The target is an ASCH domain-containing protein from the Terrabacteria group, and the sequence shown may be just one domain of it. The starting design is an 82-residue minibinder that lays two helices across a surface made mostly of the target's strands.

Target sequence: MRCITIWQPWATLIALGEKKFETRSWATQHRDAIAIHAGKKVDKAICQKEPFRSILAKHGYTADTLPTGSVVAVCRLADCLEVTESYGETAMLESPSQSIVIGDLEKAFGLFELGRFAWELADVRRLPKPIPAKGMQGLWNWEETHDFL

Starting design: NEFEREIRRAREDFVRQSRIALFLFLKEVRKKIEEAERKGYSRERLMRDLMEALEHFLRVMRHLYRFLQRQERAIREKFARQ

Folding the sequences together gives this model.
């Protein structure tokens, strides 16, 4: 299964369905299943700031309880959109199939700057027990040994 | 018919995104006014800030409208071949 490594708390925000787009400097043609791997790094400072603190607390997380070094969710990479406008707390995304306006909450969860891309993550399934795995750069192949699909 | 359904969906998407864009613009306007009151900005500074927000909103609307035009053209071309 294709997999992408993301630092905390952003990996868990995806797993919880709170963060719907992963922003990257590069586009991808990959569609279909993608696993979300939480890297070893936790940004503890951002976990104490709004809107991160309140959303994490709503789900029972603090910086110290976030999973690391593990796959935390499986989802579907539904689209890859380009950032076409960015101003204040809003942004605009466009692909051949859709044009979307992004509000302040989602924008706070990513880097929505001109020339960057937003990967739309749909049908998120949080793993009840995170699966330890070593992360790699970019889109990498995760060899799963569990029957959770 | 299927042509009419596809055109209607494209137009409904445009309206939905336009309403979101307008809501976000009005929220930004309120924020700029509140900031100007809190920080004591001049009338000229506030007007400059509001015009910048308006220009951004108009760019978003132009992108949404151009996207709708492309979608409608593609739909018409699709059904012209049938």

On the binder's first helix, Gln17 hydrogen-bonds to the backbone of target Val101, Ile20 and Leu24 add nonpolar contact, and Lys27 and Lys31 pair with target Asp104 and Glu89. The second helix runs from target Tyr87, past Glu85 and Met92, to the turn around Pro96, where binder Phe67 rests.

All structures and binding outcomes here come from computation, not measurement. Each design modifies the best design so far, and its replacements are dropped unless described as kept.

## Design 1

Problem: After Val60 to Met and Ala74 to Arg, is the binder predicted to attach better?

Solution: Yes, it is, and both replacements are kept. Met60, on the second helix, lies against target Met92 as valine did, while position 74 makes no lasting contact either way. Binder Glu52 and His56 gain hydrogen bonds to target Tyr87 and Thr90, but Ala53 leaves Tyr87 and His63 loses its hydrogen bond to target Glu85. The helix may settle differently, though neither replacement can be credited alone.

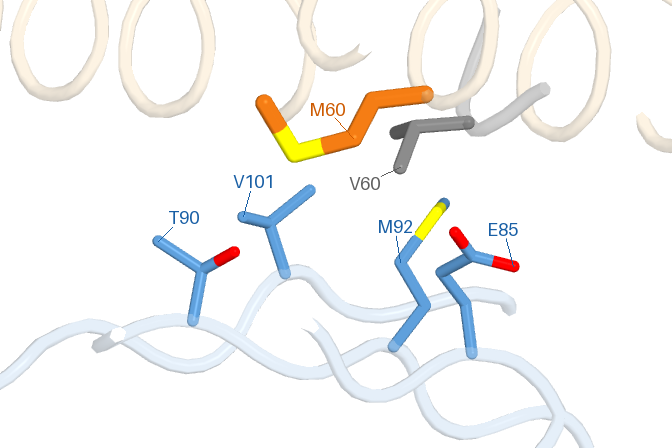
Val60 to Met near target Thr90 and Met92, with the old side chain gray, the new one orange and target residues blue. These views use one predicted model apiece and draw its polar contacts as dashes; the text follows the consensus of the predictions, so the two can differ.

## Design 2

Problem: Which is predicted to bind more tightly, the variant with Gln17 to Arg and Gln71 to Tyr, or the best design so far?

Solution: The best design so far, by a wide margin. Gln17 lay against target Ile100 and bonded to the Val101 backbone, while Gln71 only grazed target Pro96 and Ser97. The variant cannot be placed reliably, so its contacts are unknown. Losing the backbone bond is one possible cause.

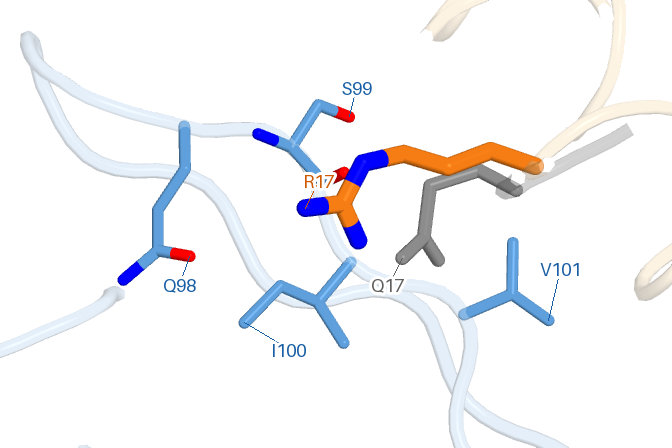
Gln17 to Arg near target Ile100 and Val101.

## Design 3

Problem: What are Leu24 to Phe and Met60 to Trp predicted to do to the interaction?

Solution: They loosen it. Phe24 keeps leucine's contacts with target Thr90 and Gly103 and adds Asp104. Trp60 spreads beyond target Met92 to Glu85, Thr90, Ala91 and Val101. However, binder Leu64 leaves Val101, and the hydrogen bonds from Glu52 and His56 disappear. The large rings may keep their neighbours from seating well.

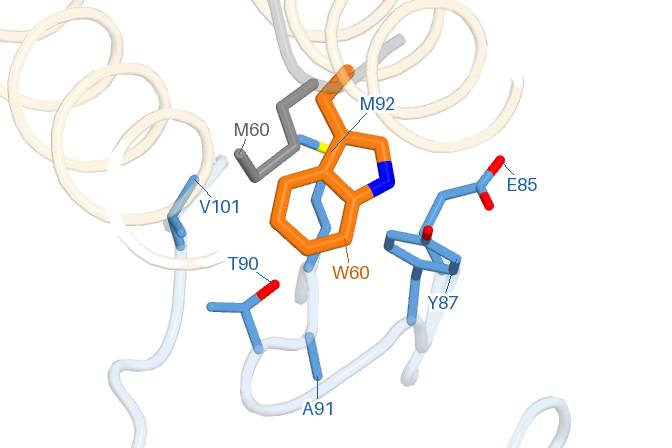
Trp replacing Met60 near target Thr90, Met92 and Val101.

## Design 4

Problem: Do Leu24 to Ile and Leu64 to Ala improve predicted attachment?

Solution: No, it is about as before. Ile24 keeps target Thr90 but loses Gly103. Leu64 covered target Met92 and Val101, whereas alanine only brushes Met92 and Ser99. Binder His56 shifts its hydrogen bond to target Glu85, which Met60 now touches too, perhaps offsetting the lost packing.

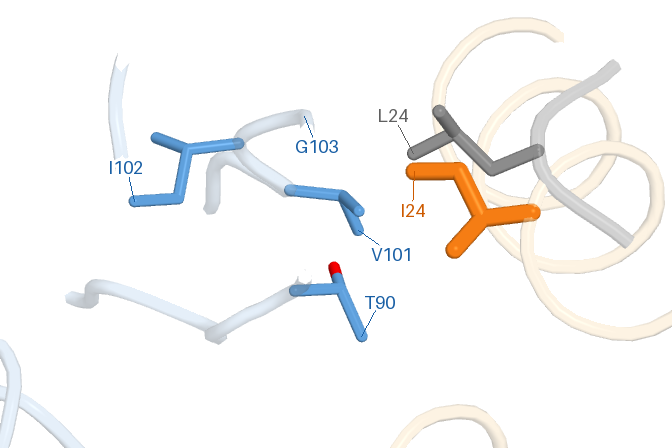
Leu24 to Ile near target Thr90 and Gly103.

## Design 5

Problem: Set the variant with Glu55 to Arg and His63 to Arg beside the best design so far: which should bind more tightly?

Solution: The variant is predicted to, and both replacements are kept. His63 touched only target Met92. Arg63 also lies along Thr84 and Glu85 and forms a salt bridge with Glu85, a natural use of its long, positively charged side chain. Position 55 has no persistent contact, although exchanging an acid for a base could also suit this acidic surface.

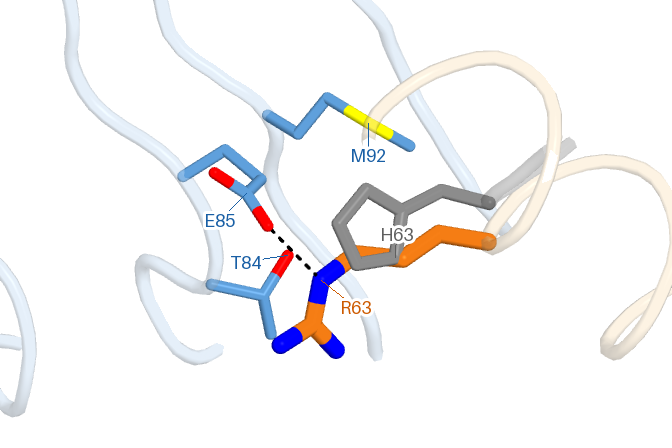
His63 to Arg near target Thr84, Glu85 and Met92.

## Design 6

Problem: How do Glu28 to Arg and Tyr41 to Ile affect the modelled interaction?

Solution: Not notably; it holds. Arg28, on the first helix, rests on target Tyr87 as glutamate did and adds a hydrogen bond, while binder Ala53 loses touch with that ring. Position 41 is in a loop off the interface. An extra hydrogen bond need not bring a net gain.

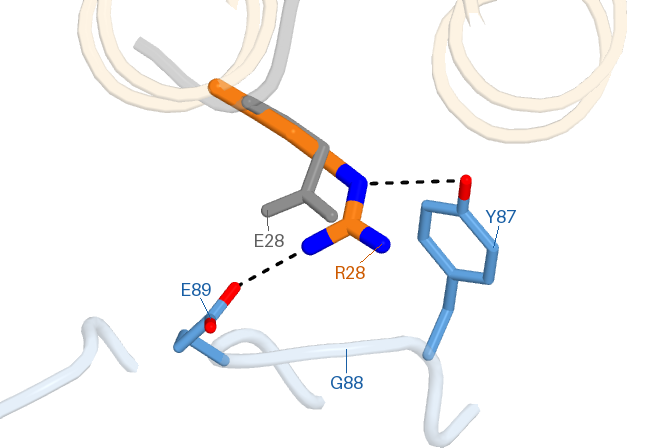
Glu28 to Arg near target Tyr87 and Glu89.

## Design 7

Problem: With Met60 to Val and Arg63 to His, is the binder expected to attach better?

Solution: No, it is predicted to attach less well. Both positions return to their starting residues and touch only target Met92. Position 60 gives up its contact with Glu85, and position 63 loses Thr84 and the Glu85 salt bridge. Binder Glu28 also ends up near the like charge of target Glu89. Weaker engagement of Glu85 is a plausible cause.

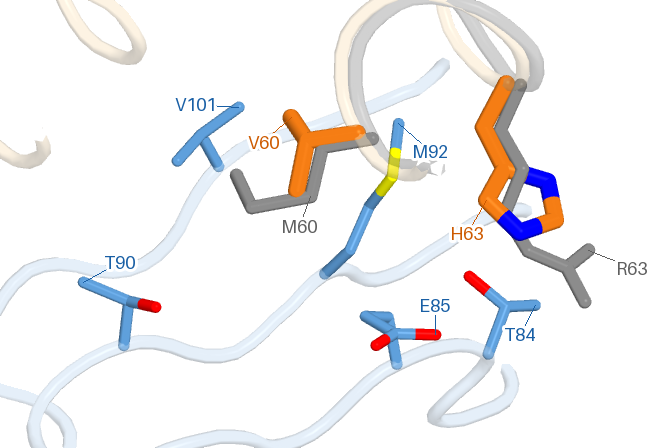
Arg63 to His and Met60 to Val near target Thr84, Glu85 and Met92.

## Design 8

Problem: Which has the tighter predicted binding, the variant with Glu28 to Arg and Met61 to Leu, or the best design so far?

Solution: Neither; they look equivalent. Arg28 again lies on target Tyr87, this time without a hydrogen bond, and position 61 stays off the target. Binder Ala53 and Arg63 slip away from Tyr87 and Thr84 respectively, at no evident cost.

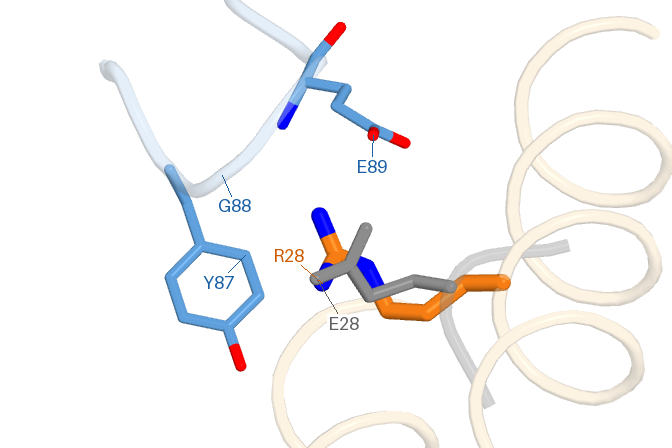
Glu28 to Arg beside target Tyr87, Gly88 and Glu89.

## Design 9

Problem: What is the predicted effect of His56 to Ala and Met60 to Val?

Solution: Nothing notable. Ala56 still touches target Tyr87, and Val60 keeps both Glu85 and Met92. Since valine is tolerated here with Arg63 present, the loss in design 7 more likely came from removing the arginine.

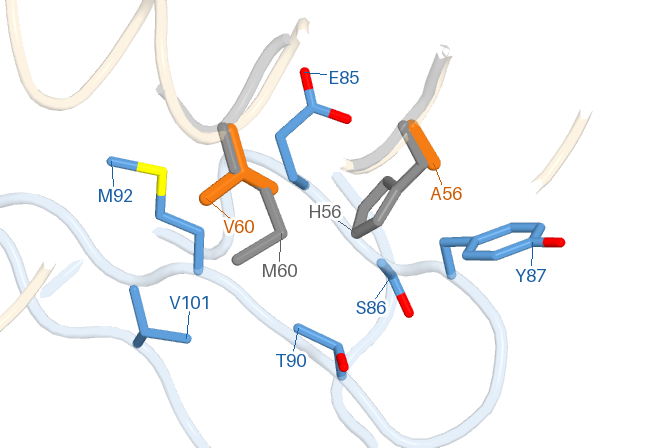
Met60 to Val and His56 to Ala near target Glu85, Tyr87 and Met92.

## Design 10

Problem: After Glu52 to Thr and Ala53 to Gln, does the modelled binder attach better?

Solution: No, about as before. Thr52 preserves glutamate's contact with target Tyr87, while Gln53 only skims the ring that alanine rested on. Binder Glu28 moves off Tyr87 toward target Glu89. This edge of the interface appears forgiving.

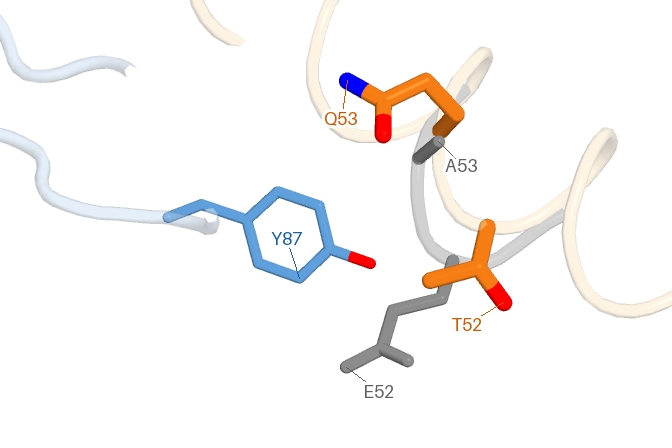
Glu52 to Thr and Ala53 to Gln beside target Tyr87.

## Design 11

Problem: Between the variant with Leu64 to Ile and Phe67 to Tyr and the best design so far, which is predicted to bind more tightly?

Solution: The best design so far, by a long way. Ile64 keeps target Met92 but loses Val101. Tyr67 hydrogen-bonds to the backbone of target Ser97 and Gln98, yet gives up phenylalanine's packing on Glu94 and Pro96. Binder Arg63 gains a salt bridge to Glu94, to no avail. The added hydroxyl may pull the ring from a better position.

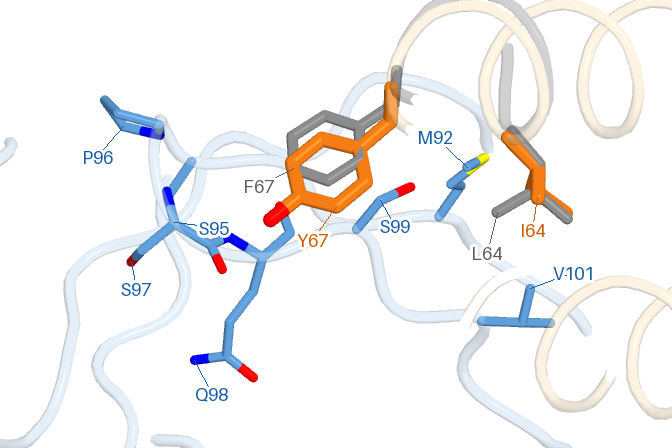
Phe67 to Tyr and Leu64 to Ile near target Met92, Pro96, Ser97, Gln98 and Val101.

## Design 12

Problem: What do Gln17 to Met and Arg70 to Ile do to the computed interaction?

Solution: They loosen it. Met17 touches target Ile100 and Val101 but cannot reproduce glutamine's bond to the backbone. Ile70 drops the salt bridge to target Glu94 and makes no lasting contact. Binder Arg63 takes over that bridge, while Phe67 leaves Glu94. Either lost polar link could explain the decline.

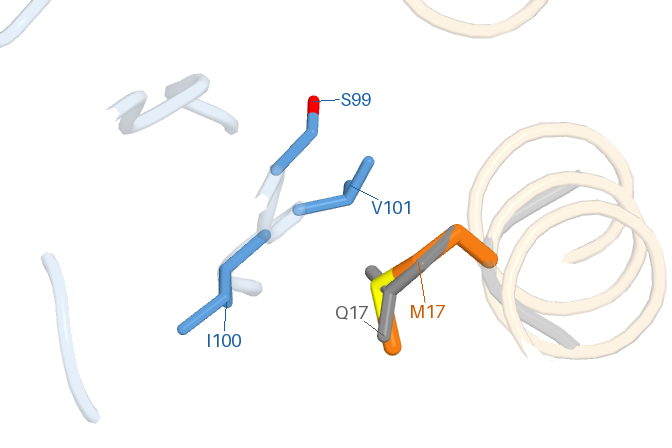
Gln17 to Met near target Ile100 and Val101.

## Design 13

Problem: Are Ala53 to Trp and Arg74 to Gln predicted to make the binder attach better?

Solution: No, it stays about level. Trp53 extends alanine's contact with target Tyr87 to Thr90, but binder Glu28 leaves Tyr87 and sits near target Glu89, so the effects may cancel. Position 74 remains off the target and seems not to need arginine.

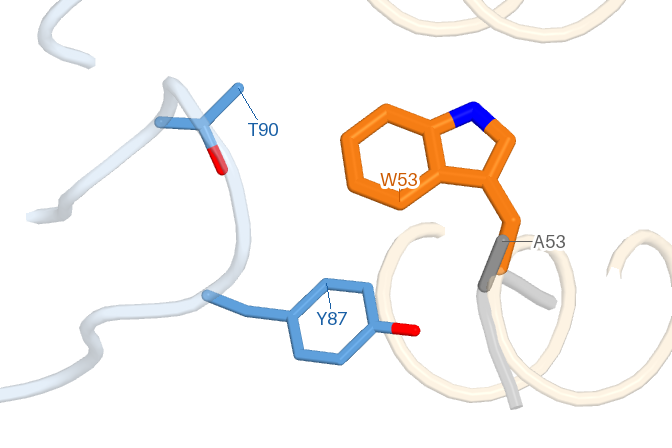
Ala53 to Trp near target Tyr87 and Thr90.

## Design 14

Problem: Does the prediction favor the variant with Gln17 to Leu and His56 to Val, or the best design so far?

Solution: The best design so far, and strongly. Leu17 touches target Ser99 instead of Ile100 and loses the bond to Val101, while binder Phe67 leaves target Pro96. Val56 keeps histidine's contact with target Tyr87. Alanine was tolerated at 56, and every design lacking Gln17 has fared worse, so position 17 is the likelier cause.

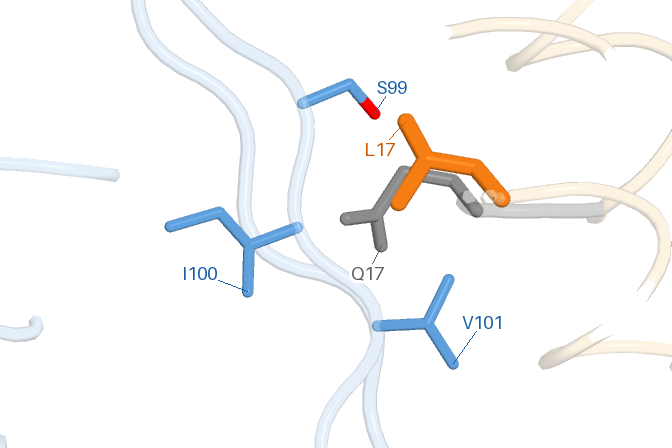
Gln17 to Leu near target Ser99, Ile100 and Val101.

## Design 15

Problem: How is the interaction predicted to respond to Ala53 to Lys and Phe67 to Tyr?

Solution: It loosens. Lys53 makes only glancing contact with target Tyr87, and binder Glu28 again trades Tyr87 for proximity to Glu89, though Lys31 gains a salt bridge to target Asp104. Tyr67 bonds to the Ser97 and Gln98 backbone and keeps Glu94, but loses Pro96. Both tyrosine designs lose that proline contact, suggesting the new hydrogen bonds do not repay it.

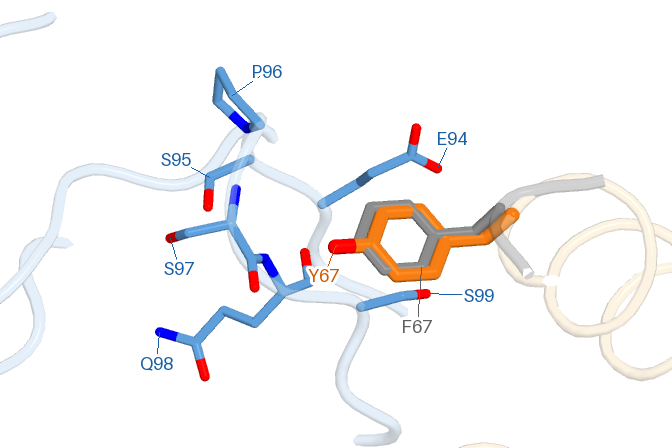
Phe67 to Tyr near target Pro96, Ser97 and Gln98.

## Design 16

Problem: Following His56 to Glu and Arg74 to Phe, is predicted attachment any better?

Solution: No, it is weaker. Glu56 still touches target Tyr87 but brings a negative charge close to target Glu85. Binder Glu28 and Ala53 both leave Tyr87, with Glu28 nearing Glu89. Position 74 is off the target before and after, so charge repulsion is the more likely explanation.

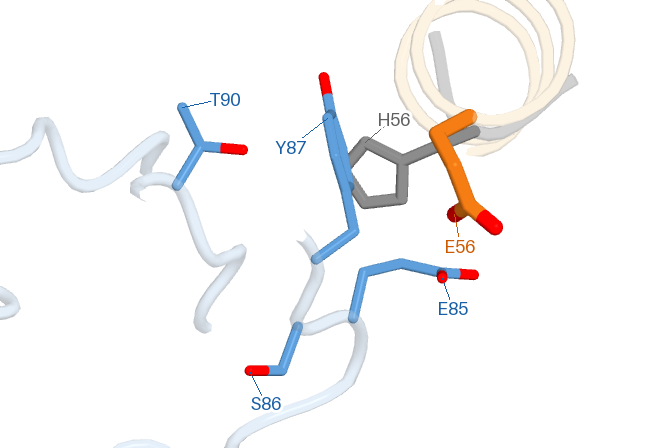
His56 to Glu near target Glu85 and Tyr87.

## Design 17

Problem: Which is expected to bind more tightly, the variant with Ile20 to Val and Arg59 to Lys, or the best design so far?

Solution: Neither; the predictions look equivalent. Val20 still meets target Val101, and Lys59 preserves arginine's packing and salt bridge with target Glu85. Each replacement retains the chemistry its partner appears to need.

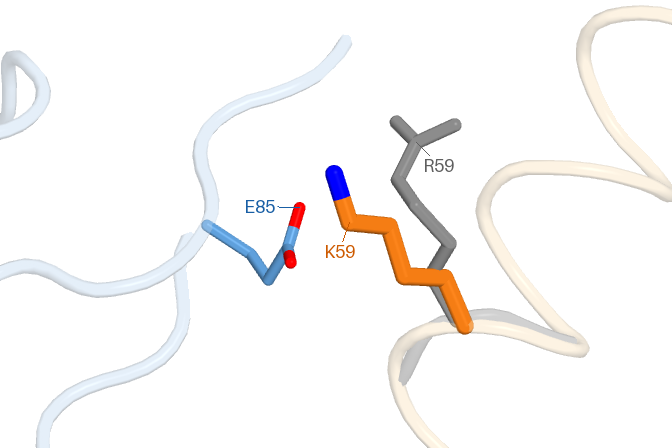
Arg59 to Lys beside target Glu85.

## Design 18

Problem: What happens to the modelled interaction with Ile20 to Phe and Asp49 to Phe?

Solution: It holds. Phe20 keeps target Val101 and reaches Gly103, while Phe49 only grazes target Tyr87, as aspartate did. Binder Glu28 loses its contact with Tyr87. Position 20 seems to accept nonpolar side chains of varied size.

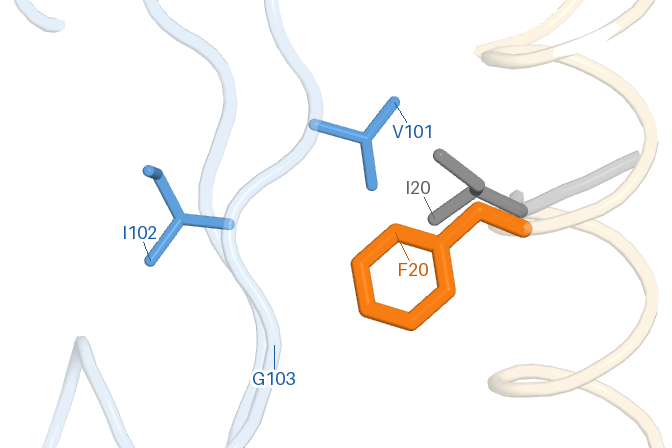
Ile20 to Phe near target Val101 and Gly103.

## Design 19

Problem: After Glu28 to Asp and His56 to Phe, is the binder predicted to attach better?

Solution: Yes, it is, and both replacements are kept. Where histidine touched only target Tyr87, Phe56 lies against Glu85, Tyr87 and Thr90. The shorter Asp28 hardly reaches Tyr87, and binder Ala53 leaves it. The broad, uncharged ring plausibly supplies the gain, though it is never tested alone.

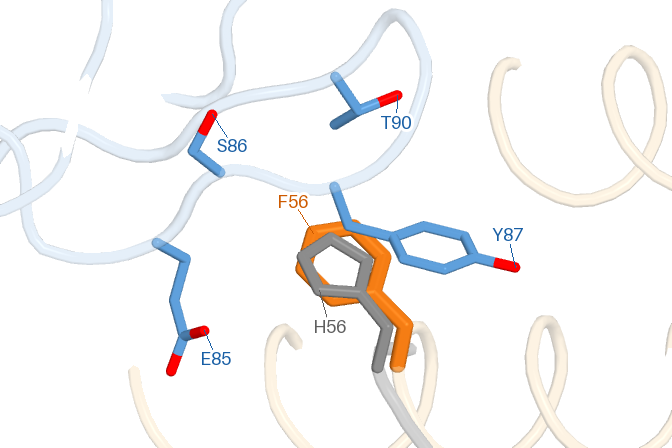
His56 to Phe near target Glu85, Tyr87 and Thr90.

## The resulting design

Design 19 is the best overall, with a confidently modelled interface and far better predicted binding than the start. It carries Glu28 to Asp, Glu55 to Arg, His56 to Phe, Val60 to Met, His63 to Arg and Ala74 to Arg.

Final design: NEFEREIRRAREDFVRQSRIALFLFLKDVRKKIEEAERKGYSRERLMRDLMEALRFFLRMMRRLYRFLQRQERRIREKFARQ

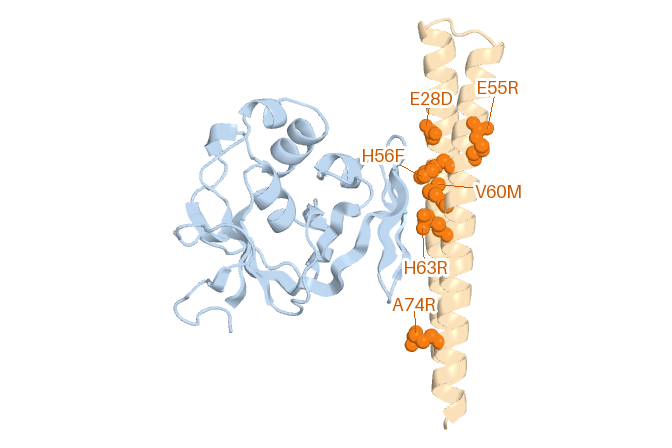
The whole final complex, with the target pale blue, the binder pale orange and side chains that differ from the start as orange spheres.

## What the target wants

The predictions favor positive binder side chains facing the target's acids: arginine at 63 and arginine or lysine at 59 for Glu85, with Arg70 retained for Glu94 and Lys27 and Lys31 for Asp104 and Glu89. They also favor glutamine at 17, bonded to the target's Val101 backbone, phenylalanine at 67 against the Pro96 turn, and phenylalanine at 56 across Glu85, Tyr87 and Thr90.

Moderately sized nonpolar residues at binder positions 20, 24, 60 and 64 cover the target's Thr90, Met92, Val101 and Gly103, with some freedom of size. Binder positions 28, 52 and 53, around target Tyr87, appear tolerant.

Because replacements came in pairs, these assignments remain inferences. With that caution, the predictions argue against replacing Gln17, putting tyrosine at 67, placing an acid at 56 beside target Glu85, or introducing large rings at 24 and 60 together.